The target is an acyl carrier protein from Eubacteriales, a member of a family of small proteins that hold growing acyl chains during biosynthesis. The binder is a nanobody of 124 residues.

Target sequence: MSQEIEFKNIVAQYSKVKPEEMTGEMRFREDLGFTSLDFMSFLGELEDTFDIELDENEVTKITTLEEALKLLEELQ

Starting nanobody: QVQLVESGGGLVQAGGSLRLSCAASERTDGIFTMGWFRQAPGKEREFVAAIRRSRDRTDYADSVKGRFTISRDNNKNTISLQMNSLKPEDTAVYYCAAFVIVEDDDGFKVSQHWGQGTQVTVSS

Here is the predicted structure of the unmutated complex.
Amino acid sequence: MSQEIEFKNIVAQYSKVKPEEMTGEMRFREDLGFTSLDFMSFLGELEDTFDIELDENEVTKITTLEEALKLLEELQ
Amino acid sequence: QVQLVESGGGLVQAGGSLRLSCAASERTDGIFTMGWFRQAPGKEREFVAAIRRSRDRTDYADSVKGRFTISRDNNKNTISLQMNSLKPEDTAVYYCAAFVIVEDDDGFKVSQHWGQGTQVTVSS
Repeated sequence: MSQEIEFKNIVAQYSKVKPEEMTGEMRFREDLGFTSLDFMSFLGELEDTFDIELDENEVTKITTLEEALKLLEELQ
Repeated sequence: QVQLVESGGGLVQAGGSLRLSCAASERTDGIFTMGWFRQAPGKEREFVAAIRRSRDRTDYADSVKGRFTISRDNNKNTISLQMNSLKPEDTAVYYCAAFVIVEDDDGFKVSQHWGQGTQVTVSS
């Protein structure tokens, strides 16, 4: 299973947007409907699933799906 | 807005132990990262220990590894710092910190919250 597919499946746990409809420019809050609690929970699940750690500076840079995916790839 | 209150500071002889506590106004498992920083007179504030929401992962400054242990009590909205084998160099004001994800105009950001500090003094 590709890392991108696994990533989008995690996003879908917090959004009504289906993985096959997700595009890289979609924003977590505005397009995917995340609350801050959703985003925090999502980041925790990413850290657990992909065995990474996100610091405050990195979290602040994540607005879109492609930004999160790029950061995920950089931290592995 | 999360508020943090430290307790447990005091005077102790070198080699002794202290346990610091930080009570948060909100549940600590709803906070992305919490931790302890310290500032000695004439020095910059430095990192001591942190505990992350994700799997309660912990991190420590090299100077305290093996002597200090950070822990979370989810039922009491508290994190603690167990400080063993204290040295005079550990003398500082210890601050509890919380890093909370909040909404801003077009996304999310990390908001930093700090306690007022508790004095730890280690006599030789």

The site is largely helical and runs from Arg27 to Thr63 of the target. It combines hydrophobic residues such as Phe39, Met40, Leu43 and Val59 with acidic ones such as Glu47 and Asp48, and with the basic Arg29. Residues are numbered sequentially along each chain, not by an antibody scheme.

All structures and effects described here are computed, and none rests on a binding measurement. Each variant is made from, and compared with, the baseline, meaning the best design so far.

The first variant changes Val110 to Phe in CDR3, and predicted affinity decreases. The valine rests against target Glu56 and Val59, whereas the variant cannot be placed reliably on the target. An aromatic ring may be too bulky for this spot.

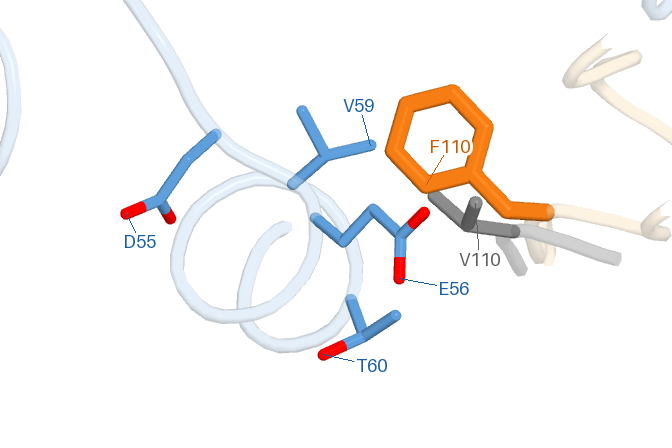
Val110 to Phe near target Glu56, Val59 and Thr60, with the old side chain gray, the new one orange and target residues blue. Only one of the repeated predictions is pictured each time, with dashes for its possible hydrogen bonds; the text follows the consensus of the predictions, so the two can differ.

Ile101 to Asp, also in CDR3, is strongly disfavored by the calculation. Isoleucine lies on target Phe39 and Met40, and no dependable binding mode emerges with aspartate. Burying a charge against these nonpolar side chains is probably costly.

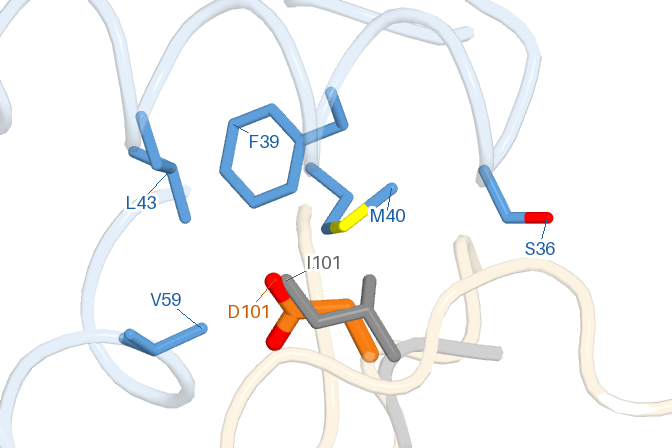
Ile101 to Asp, overlaid on the baseline pose, near target Phe39 and Met40.

With Phe32 to Pro in CDR1, predicted affinity falls sharply. The ring covers target Leu43, Leu54 and Val59, and the variant's position is uncertain. Proline has little reach and restricts the backbone, either of which could matter.

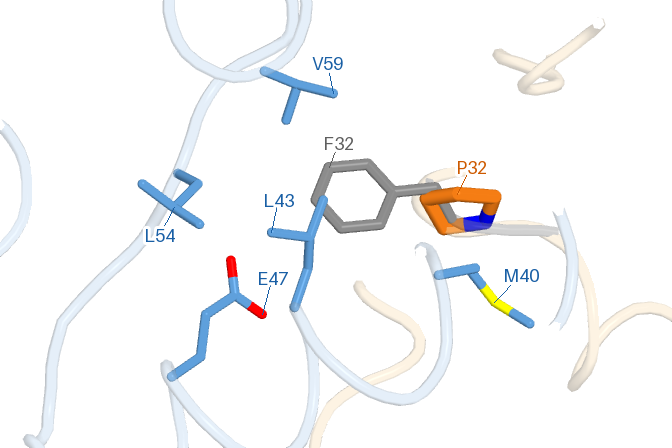
Phe32 to Pro, overlaid on the baseline pose, near target Leu43, Leu54 and Val59.

Changing Arg52 to Ser in CDR2 lowers predicted affinity. The arginine forms a salt bridge with target Glu47, touches Glu53 and hydrogen-bonds to the backbone of Leu54. Short, neutral serine is unlikely to do the same, though the modelled complex is too uncertain to confirm this.

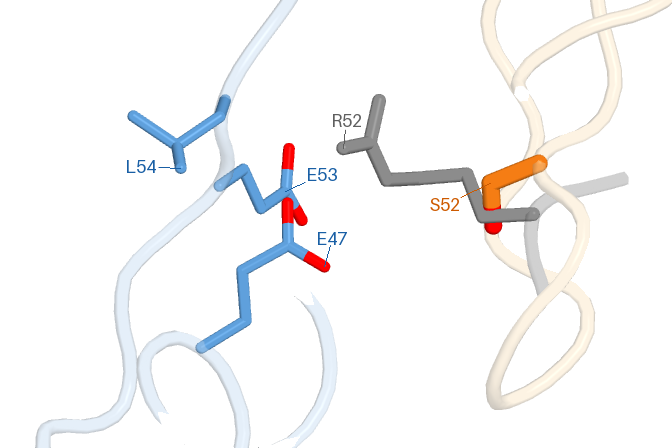
Arg52 to Ser near target Glu47, Glu53 and Leu54.

Arg52 to Tyr together with Phe108 to Asp brings a large decrease in predicted affinity and no reliable pose. Position 52 loses its positive charge, while CDR3 loses a ring that nestles among target Phe28, Arg29, Phe34, Thr35, Ser36 and Phe39. Either could be responsible.

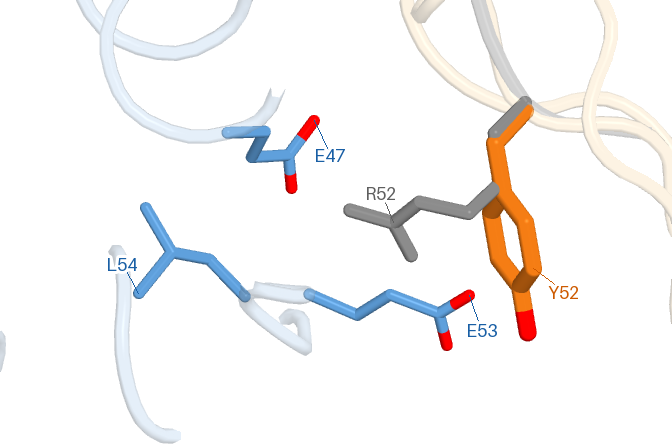
Arg52 to Tyr, overlaid on the baseline pose, near target Glu47, Glu53 and Leu54.

The calculation disfavors Phe32 to Asn paired with Ser54 to Asn. A small polar group replaces the ring on the hydrophobic patch, and the CDR2 serine that hydrogen-bonds to target Asp48 changes too. The new contacts are uncertain, and the effects cannot be separated.

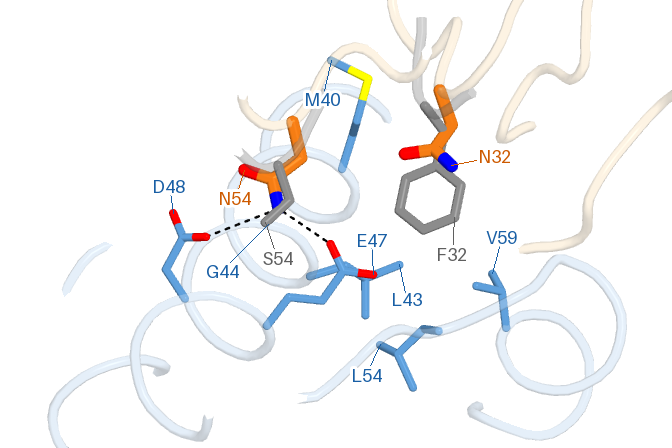
Phe32 to Asn and Ser54 to Asn near target Leu43, Asp48, Leu54 and Val59.

For Ile101 to Leu, predicted affinity decreases steeply, and the nanobody has no well-defined placement. Leucine is just as large and similarly hydrophobic, but branches one carbon farther from the backbone. Shape therefore seems to matter against target Phe39 and Met40.

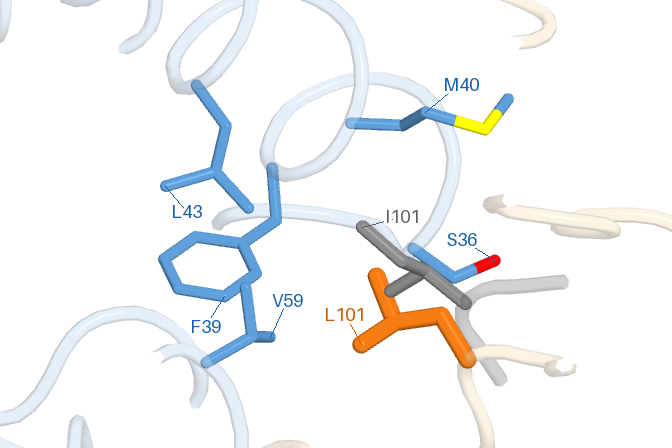
Ile101 to Leu near target Phe39 and Met40.

Asp105 to Asn combined with Phe108 to Asp is heavily disfavored by the calculation, again without a trustworthy pose. Asp105, in CDR3, only grazes target Arg29 and Glu30. Losing the well-embedded Phe108 is the likelier cause, although that replacement is not tested alone.

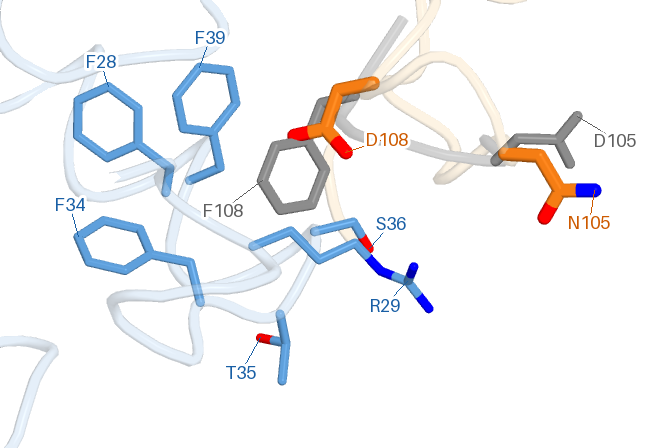
Phe108 to Asp and Asp105 to Asn, overlaid on the baseline pose, near target Phe28, Arg29, Phe34 and Phe39.

Asp105 to Ser leaves predicted affinity essentially unchanged. A marginal contact gives way to a backbone hydrogen bond with target Arg29, which suggests that the acidic side chain is dispensable. The starting design remains the baseline.

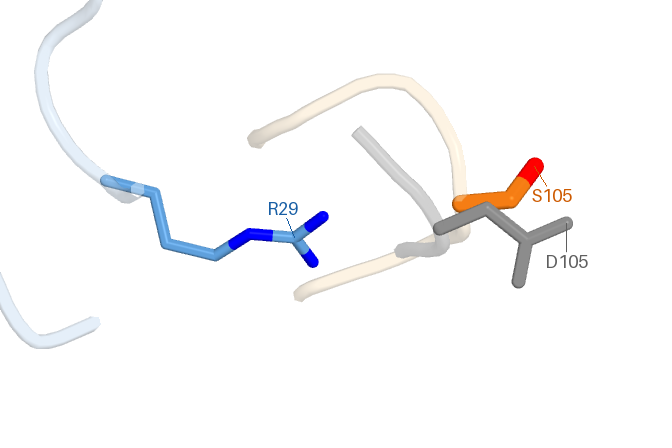
Asp105 to Ser beside target Arg29.

Next come Arg52 to Gly and Ile101 to Leu, and predicted affinity drops a long way, with the pose unresolved. Glycine cannot form the salt bridge to target Glu47. However, the leucine alone already causes a large drop, so glycine's share is unknown.

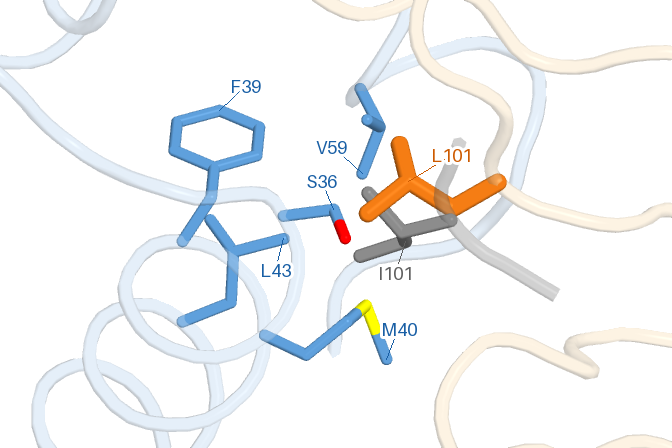
Ile101 to Leu near target Phe39, Met40 and Leu43.

Arg52 to Lys with Gly107 to Arg increases predicted affinity. Lysine gives up the contact with target Glu53 but keeps the Glu47 salt bridge and the hydrogen bond to the Leu54 backbone. In CDR3, the glycine only skims target Arg29 and Glu30, whereas the new arginine reaches Thr63. The neighboring nanobody Asp106 also gains a salt bridge with target Arg27 and contact with Glu30. Neither replacement can be credited alone, and both enter the baseline.

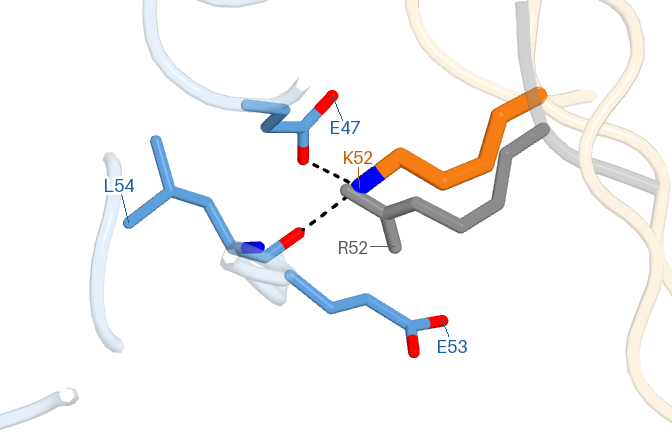
Arg52 to Lys near target Glu47, Glu53 and Leu54.

The calculation is indifferent to Glu103 to Asp in CDR3. The shorter acid lies less closely against target Arg29 but retains the salt bridge, and nanobody Arg57 regains one with target Asp51. Either length appears to serve, and the baseline keeps glutamate.

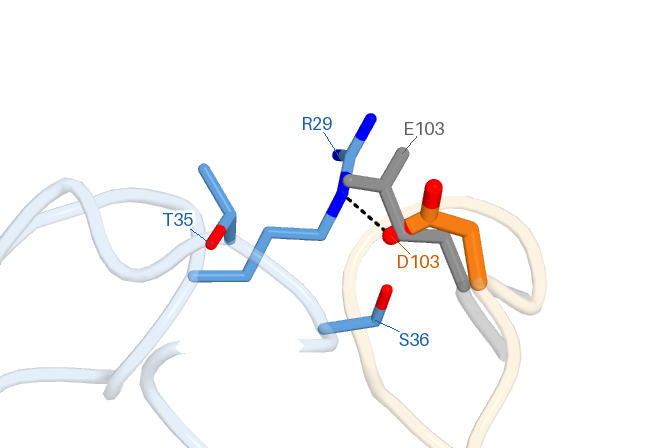
Glu103 to Asp beside target Arg29.

Phe32 to Met makes little difference to predicted affinity. Methionine contacts target Glu56 and Val59, where the ring meets Leu43, Leu54 and Val59. A long, flexible hydrophobic side chain seems an adequate substitute, but it is not carried forward.

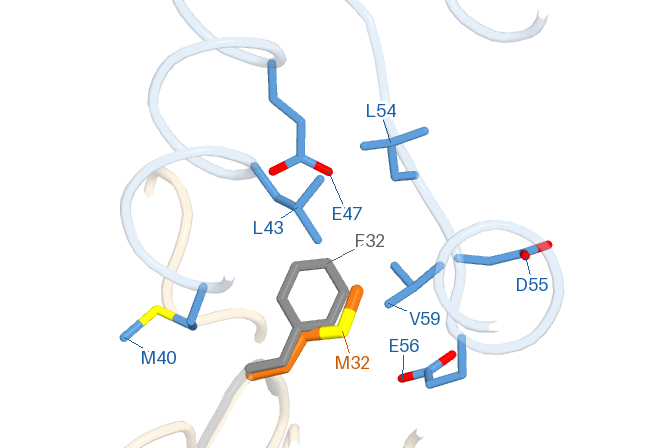
Phe32 to Met near target Leu43, Leu54, Glu56 and Val59.

With Val110 to Tyr, predicted affinity decreases. Tyrosine still meets target Glu56 and Val59 but loses Thr60, which valine touches in this baseline. Nanobody Phe32 and Phe99 part from target Val59 and Glu56, respectively, although Phe32 gains Met40 and Lys52 sits closer against Glu47. As with phenylalanine, the ring may crowd its neighbors.

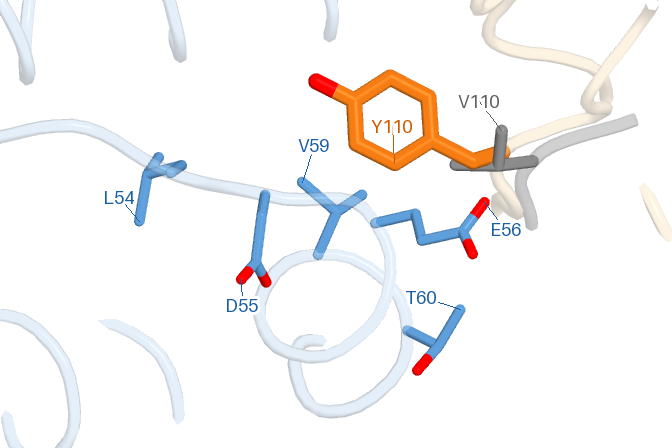
Val110 to Tyr near target Glu56, Val59 and Thr60.

Ser54 to His is favored by the calculation. Histidine preserves the serine's hydrogen bonds to target Asp48 and the Gly44 backbone, and its ring now lies against Asp48 as well as Gly44. Elsewhere, nanobody Phe32 gains contact with target Met40 and Arg57 a salt bridge with Glu47, while Arg55 loses close contact with Asp48. Covering more surface without sacrificing hydrogen bonds plausibly explains the gain, and His54 joins the baseline.

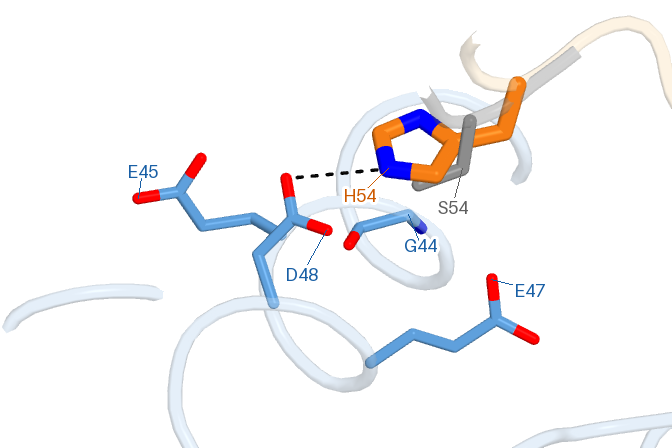
Ser54 to His near target Gly44, Glu47 and Asp48.

Ile101 to Leu, made on this baseline, decreases predicted affinity. Leucine does contact target Phe39 and Met40, as isoleucine does. Nanobody Arg57, however, trades its salt bridge with target Glu47 for a hydrogen bond to the Ile52 backbone. The local contacts do not explain the loss, but altered branching may shift how the nanobody sits.

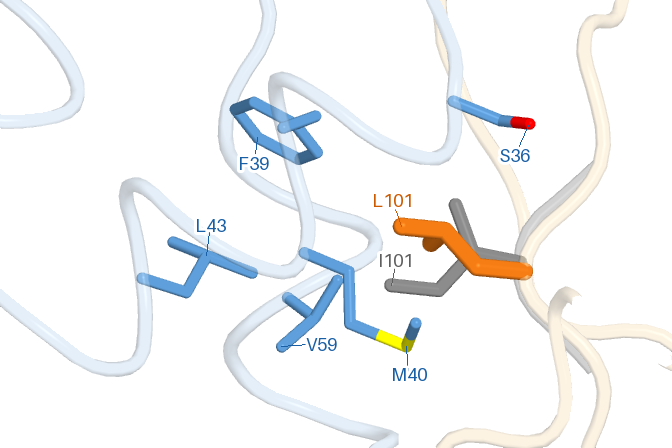
Ile101 to Leu among target Phe39, Met40 and Val59.

Pairing Phe99 to Tyr with Ile101 to Leu is disfavored by the calculation. Both CDR3 positions keep their partners, target Glu56 for the ring and Phe39 and Met40 for the leucine, and the Arg57 salt bridge to target Glu47 again disappears. This resembles leucine alone, so the added hydroxyl offers no evident rescue.

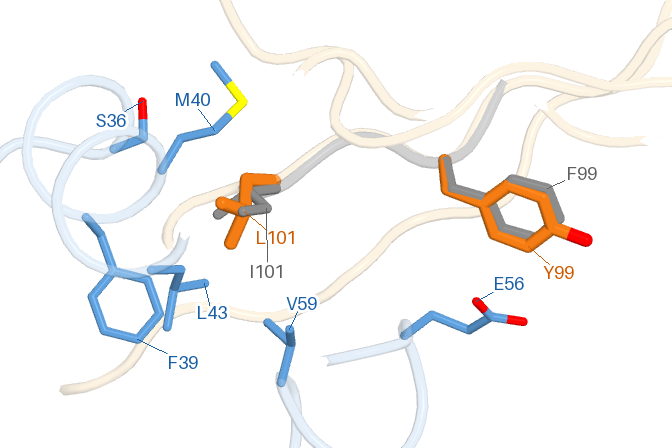
Ile101 to Leu and Phe99 to Tyr near target Phe39, Met40 and Glu56.

Predicted affinity goes down for Arg57 to Asn with Glu103 to Gln. In CDR2, salt bridges with target Glu47 and Asp48 give way to a faint contact with Glu53. Glutamine still lies along target Arg29 but cannot form a salt bridge. Nanobody Phe32 and Arg55 gain contacts with target Leu54 and Asp48, respectively, which apparently do not make up for the lost charge pairs. Each replacement's share is unknown.

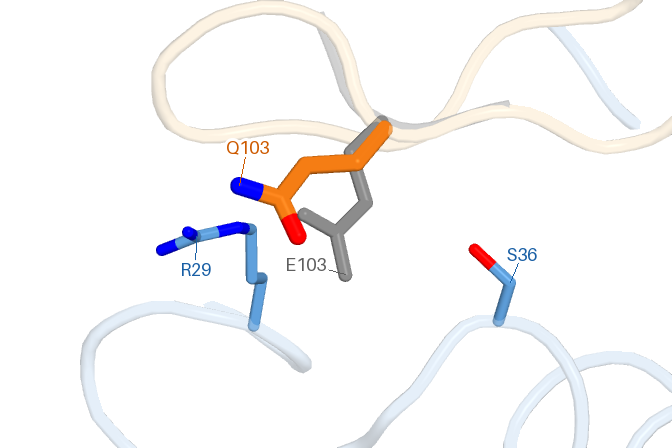
Glu103 to Gln near target Arg29 and Ser36.

Asp105 to Phe raises predicted affinity and is carried forward. Both residues make the same backbone hydrogen bond with target Arg29, and the ring adds no contact, so the interface does not explain the gain. Removing the charge is unlikely to be the whole answer, since serine is neutral in effect on the starting design.

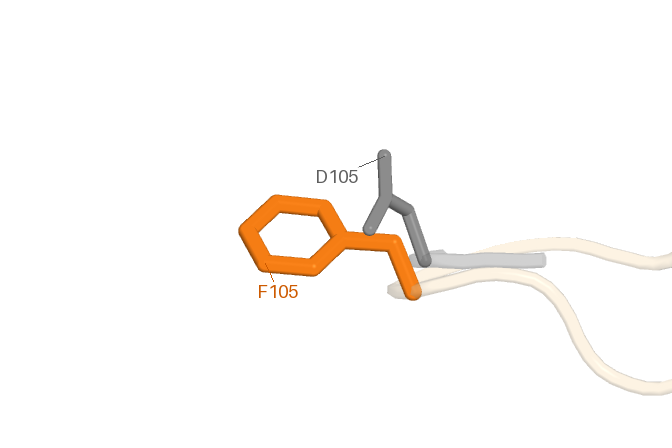
Asp105 to Phe, with no target residue close enough to be drawn.

This variant is the best overall, carrying Arg52 to Lys, Ser54 to His, Asp105 to Phe and Gly107 to Arg. Its predicted affinity is far above that of the starting design, and its interface is modelled with confidence.

Final nanobody: QVQLVESGGGLVQAGGSLRLSCAASERTDGIFTMGWFRQAPGKEREFVAAIKRHRDRTDYADSVKGRFTISRDNNKNTISLQMNSLKPEDTAVYYCAAFVIVEDFDRFKVSQHWGQGTQVTVSS

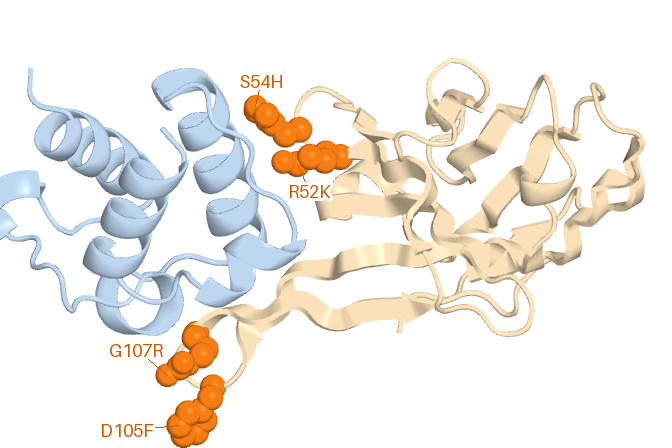
The final complex, with the target pale blue, the nanobody pale orange and side chains that differ from the start as orange spheres.

For this target, the predictions favor a closely fitted hydrophobic center. Nanobody position 101 prefers isoleucine against target Phe39 and Met40, position 32 takes phenylalanine or methionine near Val59, and position 110 prefers compact valine. Phe108 appears worth keeping in its niche by target Phe28 and Phe34, though it is only ever replaced alongside another residue.

Around that center, the predictions favor complementary charges: lysine or arginine at nanobody position 52 and arginine at 57 facing target Glu47, histidine at 54 against Gly44 and Asp48, and an acid at 103 facing Arg29. Arg107, introduced with Lys52, and Phe105 are favored for less certain reasons. The calculations argue against aromatic rings at 110, aspartate or even leucine at 101, proline at 32, and replacements that remove the salt bridges.